The target is a heavy metal transporter from Leptotrichiaceae, and the sequence used may be a single domain of it. The binder is a 123-residue nanobody, numbered sequentially along the chain rather than by an antibody scheme. All structures and effects on binding described here are computed, not measured.

Target sequence: MKKIVGIEGMSCSHCAKKVEDAFYELPETENVKVNLDDKNAEIEFSSDIDDKIISDLIKSAGYTVTCIKNA

Starting nanobody: QVQLQESGGGLVQAGDSLRLSCAASGRNFSELAMGWFRQAPGKEREFVAASGLITRYADSVKGRFTISRNNAKNTVYLQMNSLKPEDTAVYYCVALVRLYGPGGSTYGKEDYWGQGTQVTVSS

The predicted pose of the binder on its target:
Amino acid sequence: MKKIVGIEGMSCSHCAKKVEDAFYELPETENVKVNLDDKNAEIEFSSDIDDKIISDLIKSAGYTVTCIKNA
Amino acid sequence: QVQLQESGGGLVQAGDSLRLSCAASGRNFSELAMGWFRQAPGKEREFVAASGLITRYADSVKGRFTISRNNAKNTVYLQMNSLKPEDTAVYYCVALVRLYGPGGSTYGKEDYWGQGTQVTVSS
């Protein structure tokens, strides 16, 4: 299952790494692609995951989720 | 690369408490996202709890189970209170290790699993 997560506050490659590291803490995460220009990340999950978990995760990493879309 | 050893399982009665421990070796423990999964006979392995950037619990254990860790001892714990027969399972400790590519970006993870410890809750 693939989700596209809008993320406010990512301005550099260091920010992309923090977001990648955060998502890879989830057992469900299979792949992460951060798109700095589009201000989003594309995540492949092995199973469905509650959007609140994603929001809490990204907030704890220091950023804000703007939207979550199923792709 | 990472070795995990669970302990603390056993046979208890409904309503009892039990504390599981998982000792990790082979890597910087403080860098590891740690968690617990369980598998009942004839069922798929299911998520129980995780400790990392956030703390997560499966809905079925919220309010009864608490995950904690002691980085000085390289150990993660699962305190299980108000146990029910439905909690009967083999409990596995899991460590998630990030994989880094050129330039330091994170491109994946590896899962390391312990051998499991049996928890049996009789009614």

The site spans two helical stretches of the target, Lys17 to Glu25 and Ile53 to Ala61, and the loop from Leu26 to Thr29. It mixes acidic side chains with nonpolar ones. At the start, the nanobody's CDR2 lies against the second stretch, CDR3 lies along the first and reaches the loop, and framework Phe37 rests on target Pro27.

## Round 1: position 56

Changing arginine 56 to asparagine in CDR2 gives a large predicted loss. Arg56 forms a salt bridge with target Glu28 and lies against target Leu26 and Ile53, whereas the variant cannot be placed reliably. A short, neutral amide probably replaces neither the charge nor the reach of arginine. The starting sequence remains the working design.

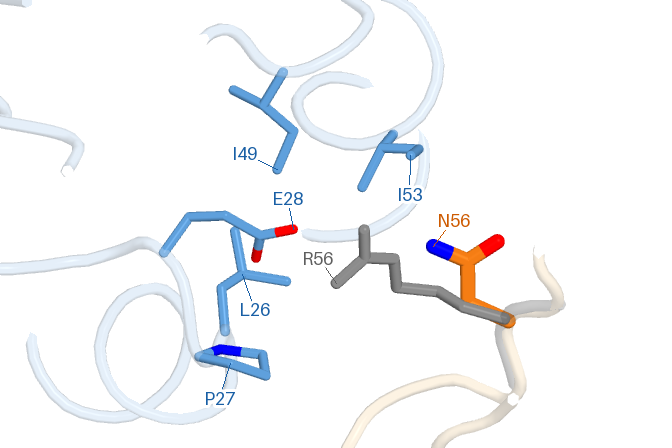
Arginine 56 to asparagine, laid onto the earlier pose near target Leu26, Glu28 and Ile53, with the old side chain gray, the new one orange and target residues blue. Only one of the repeated predictions is pictured each time, with dashes for its possible hydrogen bonds; the description keeps to bonds found in a majority of the models.

## Round 2: position 98

Substituting arginine 98 to histidine in CDR3 leaves predicted binding about the same. Histidine loses the salt bridge to target Glu25 but keeps the packing and backbone hydrogen bond with target Asp21, and adds contact with Tyr24. The salt bridge therefore appears dispensable. The substitution is not adopted.

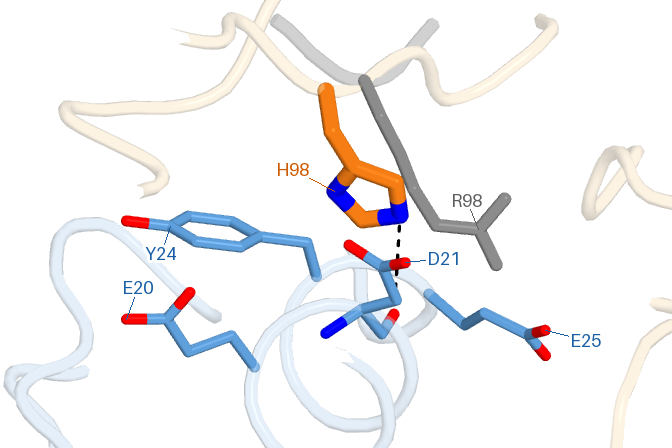
Arginine 98 to histidine, with target Glu20, Asp21, Tyr24 and Glu25.

## Round 3: position 104

With glycine 104 to aspartate in CDR3, the prediction is essentially unchanged. The glycine only grazes target Lys17, and the aspartate makes no stable contact, so the added charge finds no partner on the target. Gly104 stays.

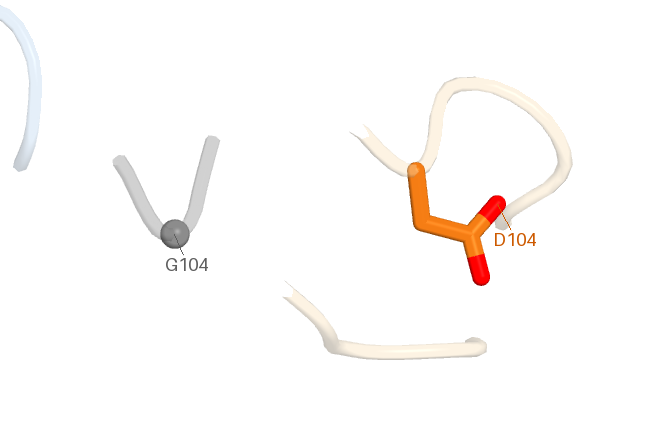
Glycine 104 to aspartate, with the old binder laid onto the new pose and no target residue close enough to draw.

## Round 4: positions 54 and 104

Combining isoleucine 54 to lysine with glycine 104 to aspartate is predicted to bind far worse. CDR2 Ile54 sits against target Asp56 and Leu57, and the variant has no dependable pose. Because the aspartate alone is neutral, the lysine is the likely cause, perhaps because a flexible, charged chain covers Leu57 poorly. Both are dropped.

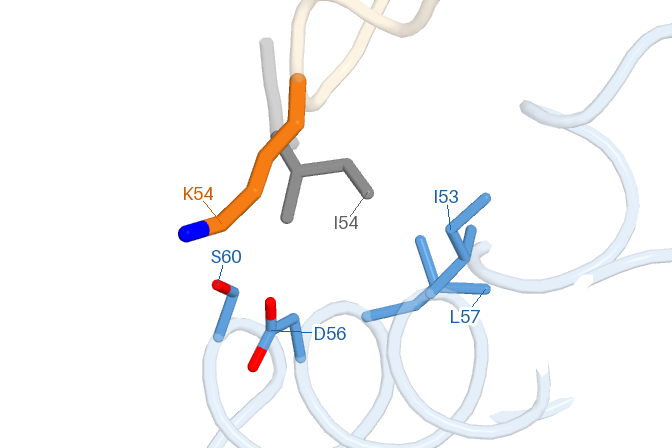
Isoleucine 54 to lysine, with target Ile53, Asp56, Leu57 and Ser60.

## Round 5: position 52

Glycine 52 to tyrosine in CDR2 produces a predicted loss. The glycine makes only marginal contact with target Glu25, and with tyrosine the binding arrangement becomes uncertain. The ring may need more room than this spot offers. The working design is unchanged.

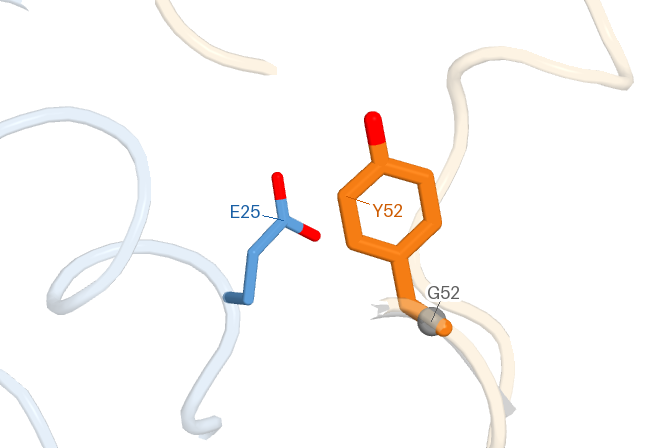
Glycine 52 to tyrosine, beside target Glu25.

## Round 6: position 109

Lysine 109 to arginine in CDR3 brings a predicted gain. Lysine hydrogen-bonds to the backbone of target Pro27 and Thr29. Arginine keeps those bonds, adds the backbone of Tyr24 and Leu26, and still packs against Tyr24 and Pro27. Its guanidinium group carries several hydrogen-bond donors, which plausibly suits this cluster of backbone carbonyls. Framework Phe47 also comes to rest on target Pro27. Arg109 enters the working design.

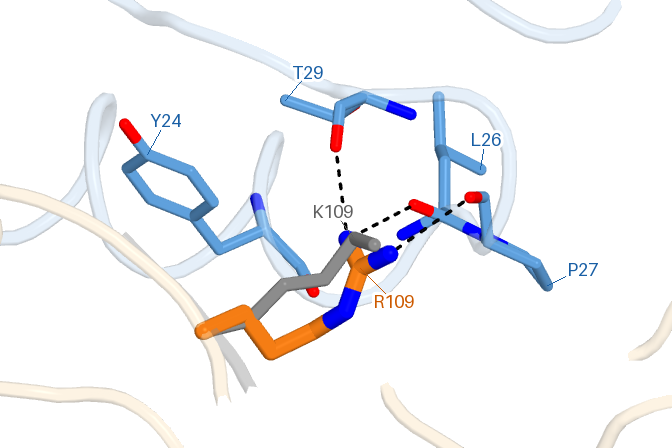
Lysine 109 to arginine, with target Tyr24, Leu26, Pro27 and Thr29.

## Round 7: position 32

The variant with leucine 32 to threonine in CDR1 is predicted to bind better. Neither side chain touches the target consistently, and binder Leu96 loses a contact with target Glu25, so the contacts do not explain the gain. Thr32 is carried forward.

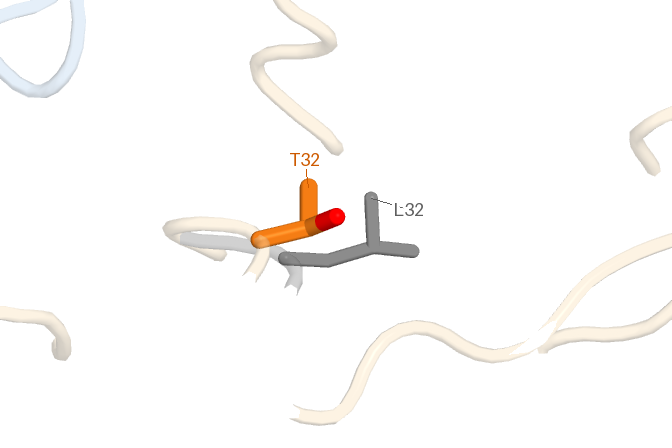
Leucine 32 to threonine, with no target residue close enough to draw.

## Round 8: position 52

A predicted loss follows glycine 52 to arginine. The new side chain packs against target Glu25 and forms a salt bridge with it. However, binder Arg56 loses contact with target Leu26, and binder Arg98 loses its hydrogen bond to the target Asp21 backbone. Fitting the bulk may cost more than the new ion pair returns. Gly52 is retained.

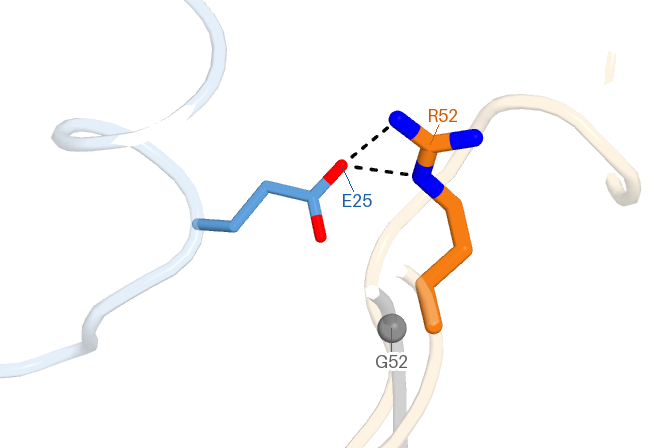
Glycine 52 to arginine, beside target Glu25.

## Round 9: positions 100 and 105

Together, tyrosine 100 to glutamate and serine 105 to aspartate in CDR3 yield a predicted gain. Glu100 only brushes target Lys17, against which the tyrosine packs, and Asp105 gives up the serine's faint contact with target Glu20. Nearby, binder Arg98 trades its salt bridge with target Glu25 for one with Glu20, and binder Leu96 regains Glu25, while two hydrogen bonds involving backbone atoms disappear. The benefit may be indirect, and it cannot be assigned to either substitution alone. Both join the working design.

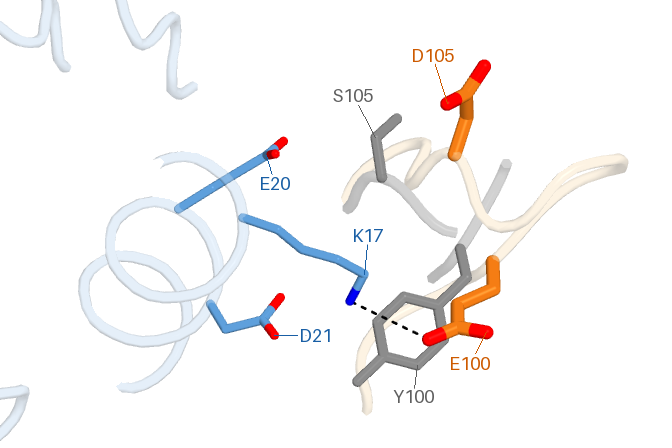
Tyrosine 100 to glutamate and serine 105 to aspartate, with target Lys17, Glu20 and Asp21.

## Round 10: positions 52 and 53

Pairing glycine 52 to histidine with leucine 53 to tyrosine in CDR2 causes a large predicted loss. Binder Leu53 lies among target Ala22, Glu25, Leu57 and Ser60, bridging both helical stretches, and makes a backbone hydrogen bond to Glu25. Tyrosine keeps only the packing on Glu25, while His52 gains a hydrogen bond to that residue. Losing the leucine's fit is a plausible cause, but enlarging position 52 may also contribute. Neither is kept.

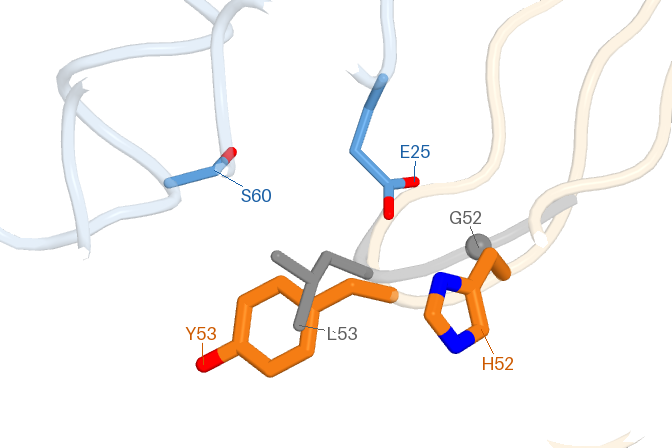
Leucine 53 to tyrosine and glycine 52 to histidine, with the old binder laid onto the new pose near target Glu25 and Ser60.

## Round 11: position 56

With arginine 56 to lysine, the nanobody is predicted to bind much worse. Lysine retains both the salt bridge to target Glu28 and the packing on target Ile53, so the contacts leave the loss unexplained. Taken with the asparagine result, it suggests that arginine's length and broad, flat head matter beyond its charge. Arg56 remains.

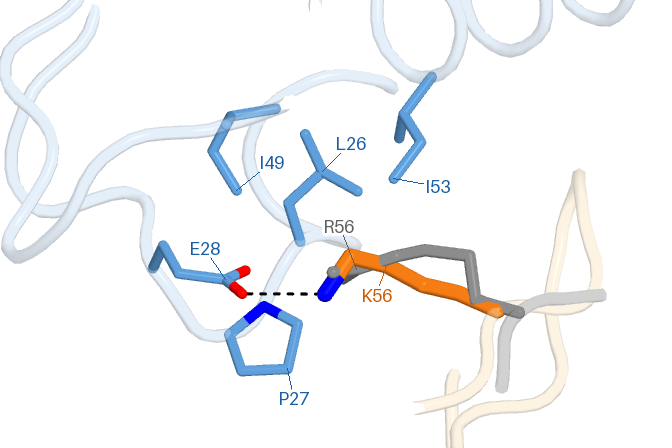
Arginine 56 to lysine, with target Leu26, Glu28 and Ile53.

## Round 12: position 109

Arginine 109 to leucine results in a large predicted loss. Leucine holds no lasting contact with the target, forfeiting the arginine's backbone hydrogen bonds and its packing on target Tyr24 and Pro27. A short hydrocarbon side chain has no donors to offer those carbonyls, which probably accounts for the drop. The working design keeps arginine.

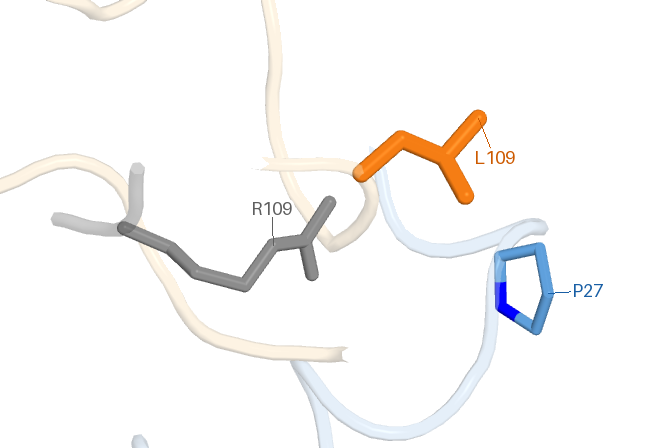
Arginine 109 to leucine, with the old binder laid onto the new pose near target Pro27.

## Round 13: positions 53 and 109

The double substitution of leucine 53 to alanine and arginine 109 to tyrosine is predicted to bind far worse. No reliable pose emerges. Alanine is probably too small to span target Ala22 and Leu57, and tyrosine's single hydroxyl is unlikely to reproduce arginine's hydrogen bonds to the target backbone. Their separate costs are unknown, and both are discarded.

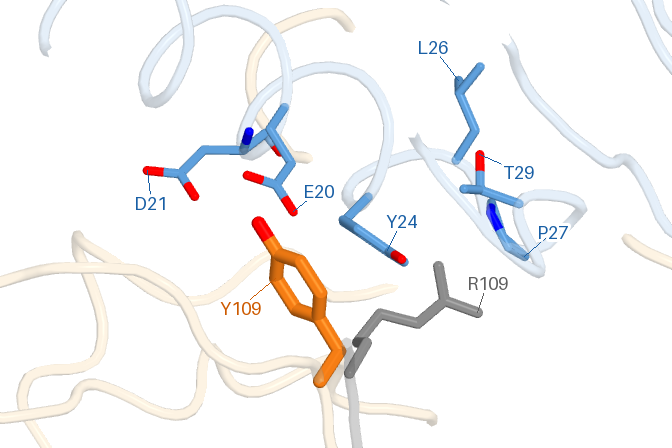
Arginine 109 to tyrosine, laid onto the earlier pose near target Tyr24, Leu26, Pro27 and Thr29.

## Round 14: position 109

For arginine 109 to histidine, the predicted loss is large. Histidine barely reaches target Tyr24 and Thr29 and makes none of the backbone hydrogen bonds. Although it can donate such bonds, it is shorter and mostly uncharged, so polarity alone seems insufficient here. Arg109 stays.

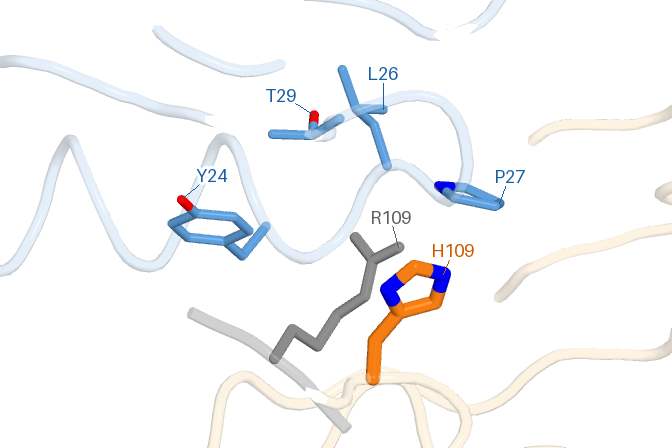
Arginine 109 to histidine, with target Tyr24, Leu26, Pro27 and Thr29.

## Round 15: position 98

Arginine 98 to glycine makes little difference to predicted binding. In the working design, Arg98 forms salt bridges with target Glu20 and Asp21 and packs on Tyr24, and glycine does none of this. Binder Thr106 gains hydrogen bonds with target Lys17 and Glu20 and contact with Tyr24, which may compensate. As with histidine at this position, losing the charge has no clear cost. The substitution is not taken up.

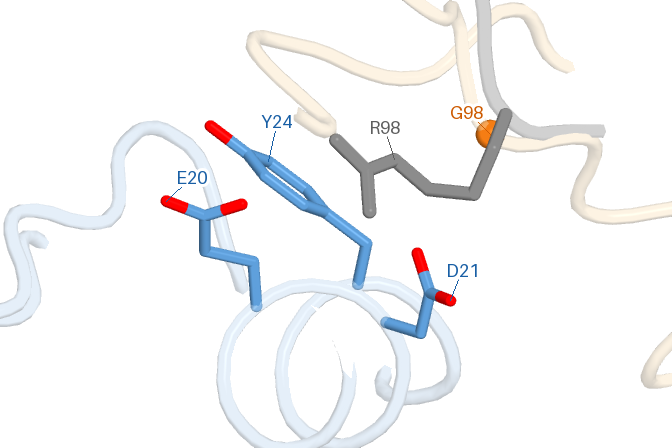
Arginine 98 to glycine, with target Glu20, Asp21 and Tyr24.

## Round 16: positions 52 and 98

Glycine 52 to alanine with arginine 98 to lysine gives a predicted loss. Ala52 packs on target Glu25, and binder Leu53 loses its own packing there. Lys98 stays against target Asp21 and Tyr24 but forms its salt bridge with Glu25. Since position 98 tolerates histidine and glycine, the added methyl at 52 is the likelier cause, although neither substitution is tested alone. Neither is adopted.

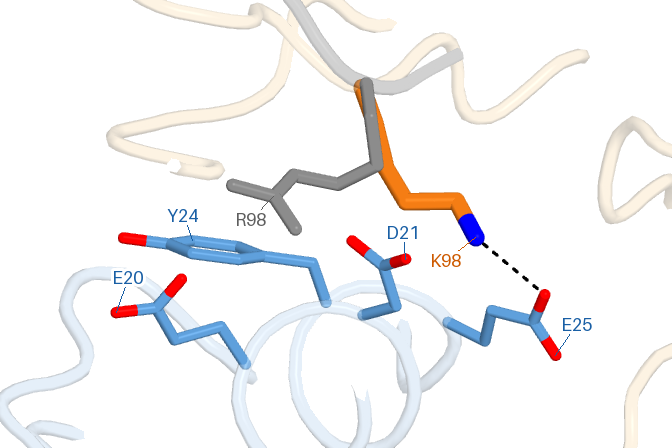
Arginine 98 to lysine, with target Glu20, Asp21, Tyr24 and Glu25.

## Final design

The best design overall comes from round 9 and carries leucine 32 to threonine, tyrosine 100 to glutamate, serine 105 to aspartate and lysine 109 to arginine. It is predicted to bind far better than the start, with moderate confidence in the modelled interface.

Final nanobody: QVQLQESGGGLVQAGDSLRLSCAASGRNFSETAMGWFRQAPGKEREFVAASGLITRYADSVKGRFTISRNNAKNTVYLQMNSLKPEDTAVYYCVALVRLEGPGGDTYGREDYWGQGTQVTVSS

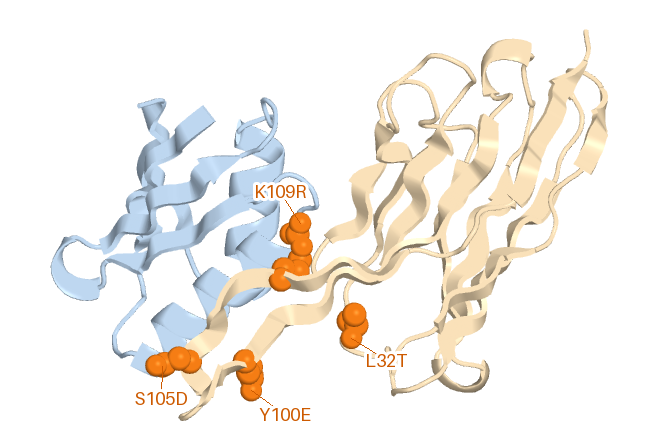
The whole final complex, with the target pale blue, the binder pale orange and the side chains that differ from the start as orange spheres.

## What the target favors

The predictions favor two arginines on the binder. Arg109 hydrogen-bonds to the target backbone from Tyr24 to Thr29, where lysine does less well and leucine and histidine much less. Arg56 pairs with target Glu28, and even lysine is a poor replacement. Between the helical stretches, the predictions point to aliphatic side chains, binder Leu53 and Ile54, over target Leu57 and its neighbors, although both are varied only alongside other substitutions. Binder Ala33, Phe37, Phe47 and Leu96 cover target Glu25 and Pro27 but remain untested.

Binder position 98 is tolerant despite its salt bridges. Thr32 and the Glu100 and Asp105 pair are favored with little or no direct contact. The predictions argue against a charge at position 54, against shortening either key arginine, and against replacing Gly52, since every variant with a side chain there fares worse, even when it gains a bond to target Glu25.